Side-chain edits in a minibinder against an ASCH domain-containing protein

The target is an ASCH domain-containing protein from Actinomycetes, possibly a single domain of the full protein. Target sequence: MSARPTAMPVRAHEMGIYKRYFDLIATGRKTTEIRVNDASRKKIKEGSLIRFRCQGDEVLTRVTRVARYANFDEMFDHESVASVNPLATREEQVNNIRQIYPPEREALGVVAIGIQLVDPPRTI

The binder is a helical design of 65 residues. Starting sequence: MSEEDKKVIEEFEKLKKKFEDKLKAGNIPEAEKGRKKIRKLYKKNSKLFLKNDKLYEKFVSVFAQ

Folding the sequences together gives this model.
Amino acid sequence: MSARPTAMPVRAHEMGIYKRYFDLIATGRKTTEIRVNDASRKKIKEGSLIRFRCQGDEVLTRVTRVARYANFDEMFDHESVASVNPLATREEQVNNIRQIYPPEREALGVVAIGIQLVDPPRTI
Amino acid sequence: MSEEDKKVIEEFEKLKKKFEDKLKAGNIPEAEKGRKKIRKLYKKNSKLFLKNDKLYEKFVSVFAQ
């Protein structure tokens, strides 16, 4: 006899994101999110839910993959540049992310999070 | 928290509000100018942002990719 799960809802990690990148996630063009691997990011595992928010809009994603690296250069040696942002080169992406995270934050390690839309729009 | 820190947080919230209003209005050029102002404030006050997790997450959300 299998036990039913408790009534506790599955919790989603909440993340704010800029409009440009929100739109890329919502249309399936961005399938990899990248962050410094701080305490909050360490809690993200395969199967976790992430709710991305922008201006009162939201999109729900499921984590399909989590890969951790020593820094963003190593990460982009292994991760698809286009999967993170198909509209920017590797150099542009690294430069942008390092404007957010100084060296002491990057030294914590970085994480690439594979994401898939939950209940994407139907294609007829 | 120092008075200087409080003034920086107030300025950030003001800039963030203006940025969000421009973005909601569809005024992308002005929203991008707002992002540049926020980045400048962050660079000038990075110790405050990096030690205040709530403030830093708000900053990251303006730029995160």

The site on the target includes a stretch from Gly16 to Tyr21, strand residues Glu33 to Arg35, and a helix-and-loop segment from Ile97 to Arg105. All structures and binding effects described here are computed predictions, not measurements. Each candidate is made from, and compared with, the best design so far, called the incumbent. Edits always refer to binder positions.

The first candidate, K43L, is predicted to diminish binding. In the binder's second helix, Lys43 hydrogen bonds to target Gln99. Leucine has no polar group to make that bond, which may account for the loss, although the model cannot place the edited binder reliably.

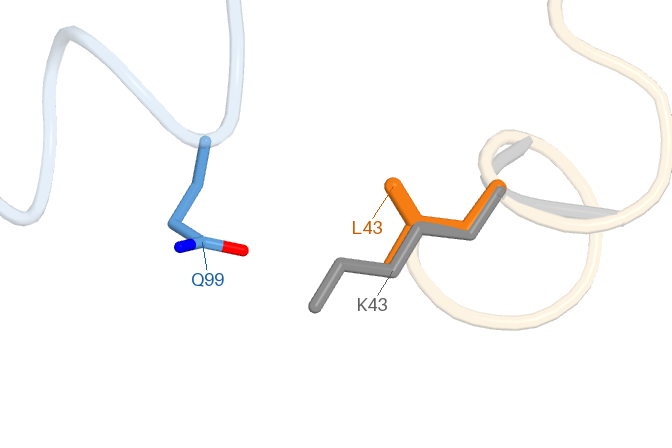
K43L overlaid on the incumbent's pose near target Gln99, with the old side chain gray, the new one orange and target residues blue. Here and below, any dashes link polar atoms that lie close in one sampled model; the text counts only contacts that most of the models share.

L50D is also expected to hurt. Leu50, in the same helix, rests against target Pro102 and Arg105, and its backbone hydrogen bonds to Arg105. The candidate's placement is uncertain, but a short, charged aspartate is plausibly a poor substitute for this nonpolar contact, even near an arginine.

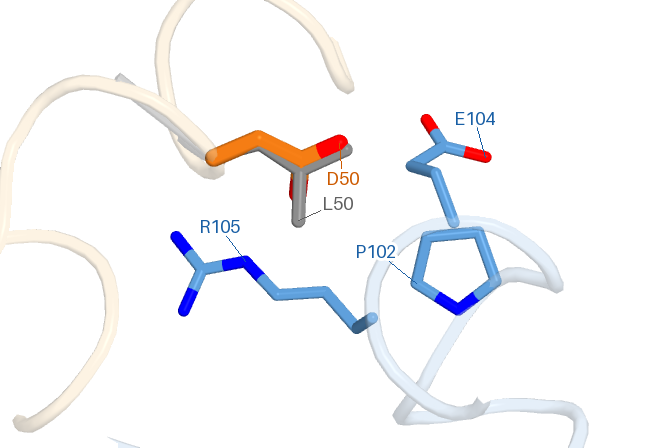
L50D overlaid on the incumbent's pose, with target Pro102, Glu104 and Arg105.

With Y56V, predicted binding is greatly reduced. Tyr56, in the binder's third helix, hydrogen bonds to the backbone of target Ile100 and lies against Tyr101 and Arg105. No dependable complex emerges with valine, which lacks both the hydroxyl and the reach of the ring.

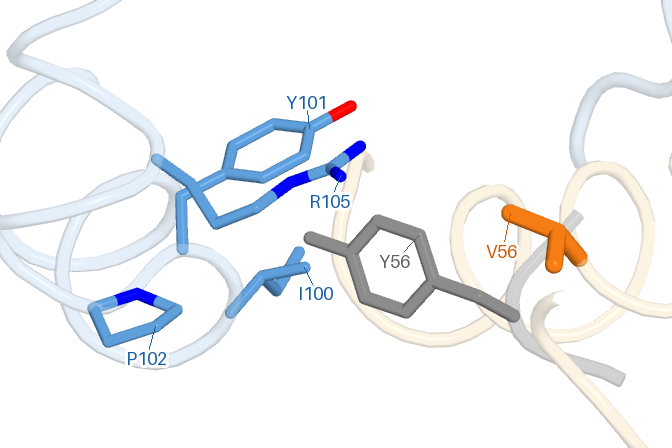
Y56V beside target Ile100, Tyr101, Pro102 and Arg105.

The more conservative Y56F ranks worse too, though by less than valine. Phenylalanine keeps the ring but cannot bond to the backbone of target Ile100. Its pose is unresolved, yet the two results together suggest that the ring and the hydroxyl each contribute.

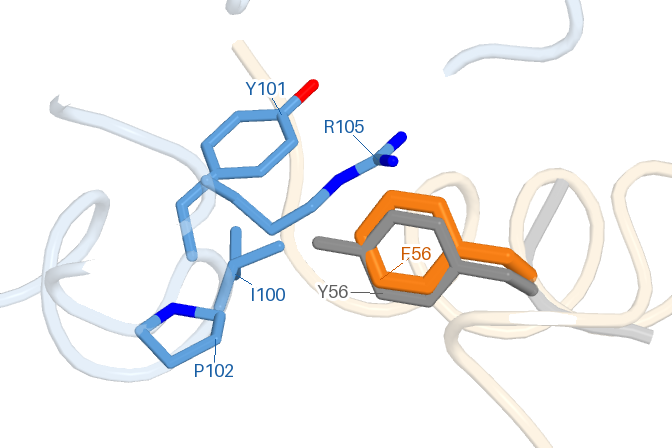
Y56F with target Ile100, Tyr101, Pro102 and Arg105.

R35Y makes the design much less likely to bind, by the model. Binder Arg35, in the second helix, leans on target Tyr18 while sitting close to the like charge of target Arg20. Tyrosine removes that charge, but leaves no trustworthy pose. A rigid ring may fit poorly where a flexible chain meets Tyr18.

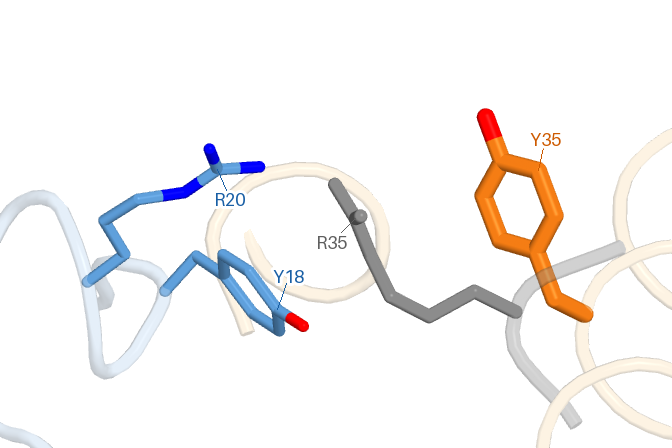
R35Y near target Tyr18 and Arg20.

Y56I+S61T ranks far worse. Isoleucine gives up the ring and hydroxyl of Tyr56. Ser61, also in the third helix, touches target Gly16 and forms a backbone-to-backbone hydrogen bond with target Tyr18. The new contacts are uncertain, and since valine at 56 is similarly costly alone, the result says little about threonine at 61.

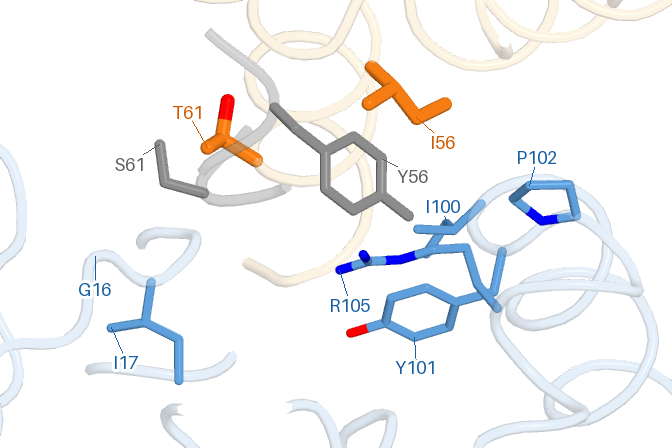
Y56I+S61T with target Gly16, Ile17, Ile100, Tyr101, Pro102 and Arg105.

Predicted binding is reduced by R35N. Asparagine is small and neutral, so it avoids both the bulk of tyrosine and the charge near target Arg20, yet the binder again lacks a reliable placement. The failure of both replacements suggests that arginine's contact with target Tyr18 is worth more than the repulsion costs.

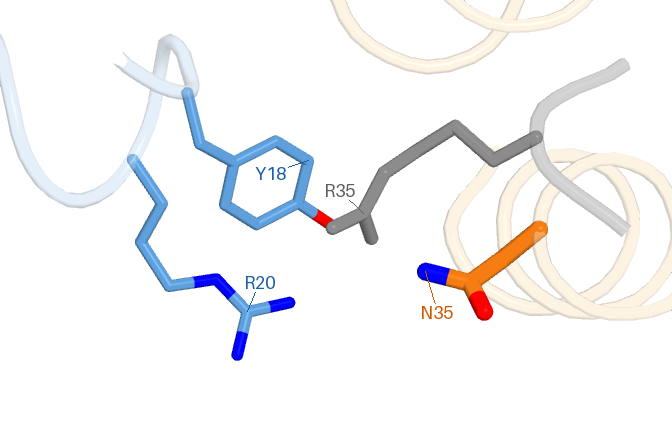
R35N near target Tyr18 and Arg20.

A64F+Q65V, at the binder's C-terminal tail, is expected to hurt. Ala64 only grazes the target, around Gly16 to Tyr18, Tyr21, Arg35 and Ile100. Gln65 contacts target Tyr21 and Gln93, and hydrogen bonds to Asn96 and, through backbone, to Lys30. Crowding at 64 or lost polar contacts at 65 could be responsible, but the poorly defined pose cannot separate them.

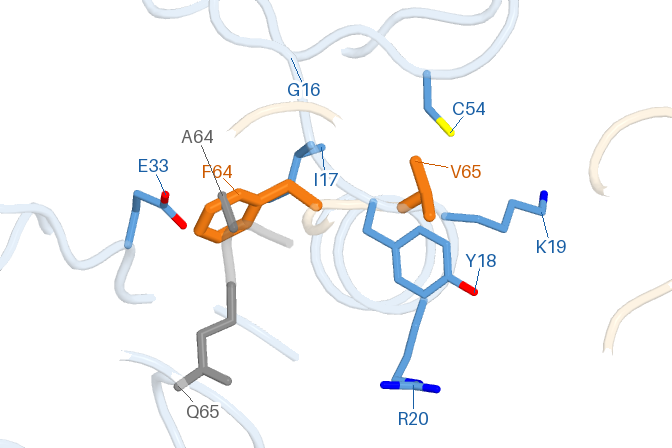
A64F+Q65V overlaid on the incumbent's pose, with target Gly16 to Arg20, Glu33 and Cys54.

Q65F alone likewise lowers the predicted likelihood of binding. Phenylalanine cannot reproduce the glutamine's hydrogen bond to target Asn96, and the model does not settle on an alternative arrangement. Simply adding hydrophobic bulk at the terminus appears not to help.

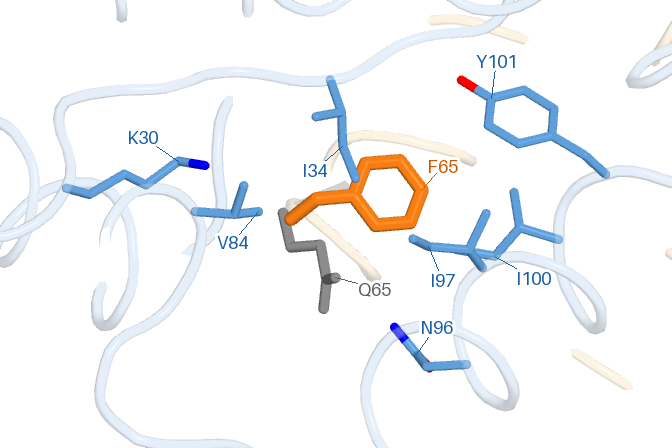
Q65F among target Lys30, Ile34, Val84, Asn96, Ile97, Ile100 and Tyr101.

D53N leaves predicted binding essentially unchanged. This third-helix position makes only marginal contact with target Arg105, whether it holds aspartate or asparagine, so its charge seems to matter little. The edit is not carried forward.

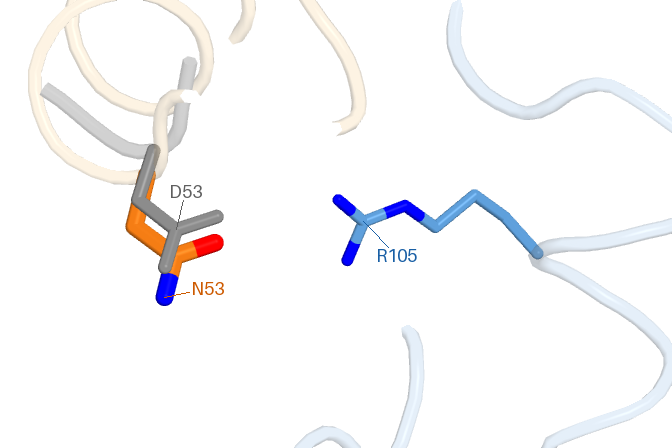
D53N next to target Arg105.

F59L is predicted to diminish binding sharply. Phe59, in the third helix, presses against target Ile100, and with leucine the complex is no longer well determined. Both residues are hydrophobic, so the size or flat shape of the ring is probably what counts.

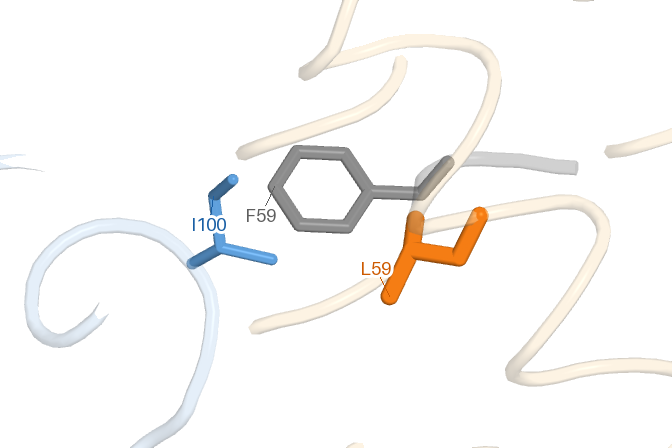
F59L next to target Ile100.

V60L+Q65P ranks better and becomes the incumbent. In the third helix, Val60 contacts target Ile100, whereas the longer Leu60 reaches Tyr101. Pro65 gives up the glutamine's hydrogen bonds, keeps the contact with target Tyr21, and nestles against Ile34 and Ile97. A compact, constrained ring may suit this nonpolar patch in a way that phenylalanine does not. Neither edit is tested alone, so the gain belongs to the pair.

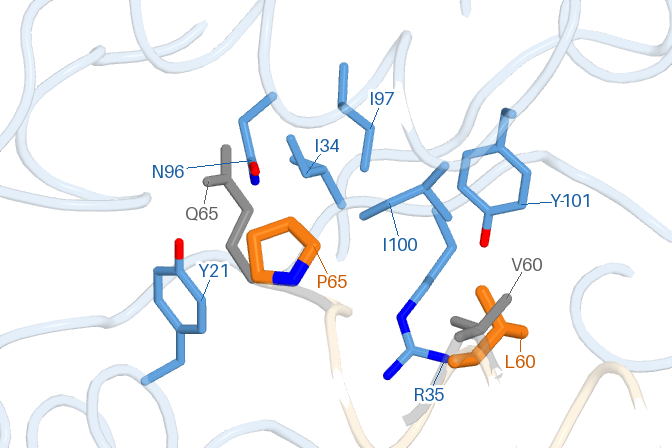
V60L+Q65P among target Tyr21, Ile34, Arg35, Asn96, Ile97, Ile100 and Tyr101.

R35L+P65V is far less likely to bind than this new incumbent, by the model. It removes both the arginine lying on target Tyr18 and the proline seated against Tyr21, Ile34 and Ile97, and no credible pose remains. The result agrees with the earlier losses at binder position 35, but either edit could contribute.

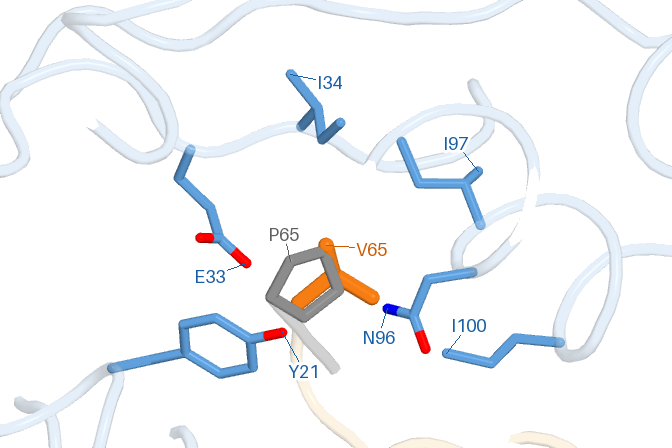
The P65V edit with target Tyr21, Glu33, Ile34, Asn96, Ile97 and Ile100.

Y42F is predicted to boost binding and is retained. Tyr42, in the second helix, hydrogen bonds to the backbone of target Ile100, while Phe42 instead makes nonpolar contact with Ile100 and Pro102. Elsewhere, binder Arg39 gains a hydrogen bond to target Gln99 as Lys43 loses its own, Leu50 reaches target Glu104, and Leu60 adds contact with Ile100. The backbone bond from binder Ser61 to target Tyr18 drops out. Closer packing plausibly outweighs the lost hydroxyl, in contrast to the same substitution at 56.

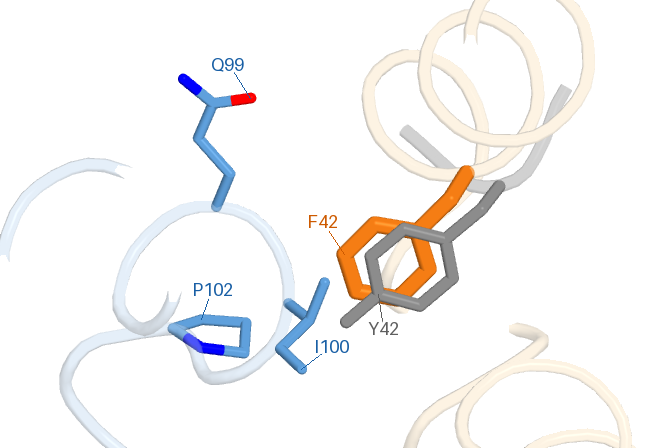
Y42F with target Gln99, Ile100 and Pro102.

Predicted binding improves again with R39L, which joins the incumbent. Arg39, in the second helix, both touches and hydrogen bonds to target Gln99, and leucine keeps only the packing. Binder Lys43 recovers its bond to Gln99, while Glu20 and Lys24 in the binder's first helix gain backbone hydrogen bonds to target Gln55. Leucine may free Gln99 for the lysine, and it removes a positive charge facing a fairly basic site.

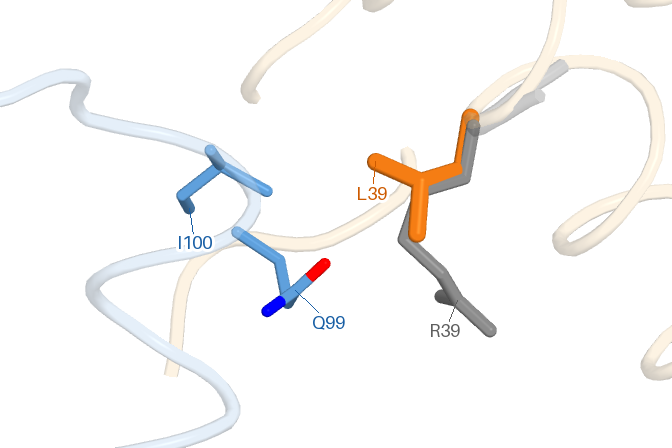
R39L beside target Gln99 and Ile100.

S61A ranks about the same and is not adopted. Serine and alanine both touch target Gly16 and show the backbone bond to Tyr18, which is present again in the incumbent. That bond needs no side-chain hydroxyl, which probably explains the tolerance.

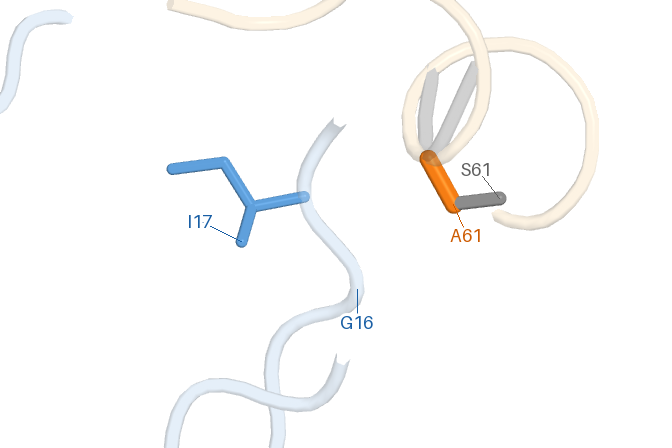
S61A next to target Gly16 and Ile17.

The best design overall carries R39L+Y42F+V60L+Q65P. It ranks far better than the start, and its interface is predicted with confidence. Final sequence: MSEEDKKVIEEFEKLKKKFEDKLKAGNIPEAEKGRKKILKLFKKNSKLFLKNDKLYEKFLSVFAP

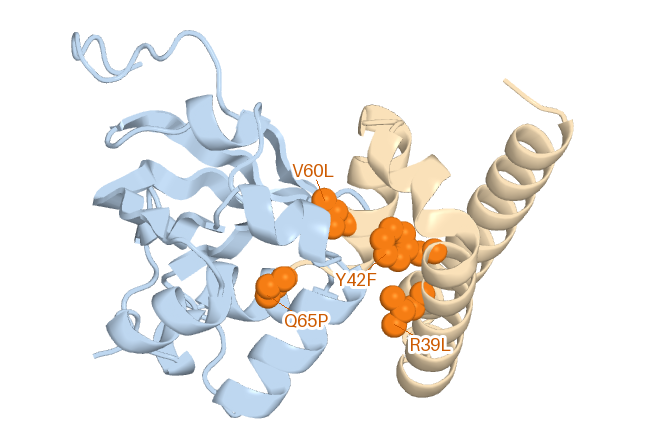
The final complex, with the target pale blue, the binder pale orange and side chains that differ from the start as orange spheres.

The predictions favor a binder that surrounds target Ile100, Tyr101 and Pro102 with well-fitted hydrophobic side chains: phenylalanine at 42 and 59, leucine at 50, and tyrosine at 56, whose hydroxyl bonds to the target backbone. Leucine at 60 is favored together with proline at 65, which meets target Tyr21, Ile34 and Ile97. Target Gln99 is best served by leucine at 39 and a hydrogen-bonding lysine at 43. Around target Tyr18, the predictions favor keeping arginine at 35, alongside binder Phe19, Leu23 and Glu32. These last three are untested, as are the salt bridges from binder Glu32 to target Arg20 and binder Glu57 to target Arg41.

Binder position 53 tolerates asparagine and 61 tolerates alanine. The predictions argue against shrinking the aromatics at 56 and 59, removing the polar tips at 43 and 56, placing an acid at 50 or phenylalanine at 65, and replacing Arg35 merely to relieve a like-charge contact.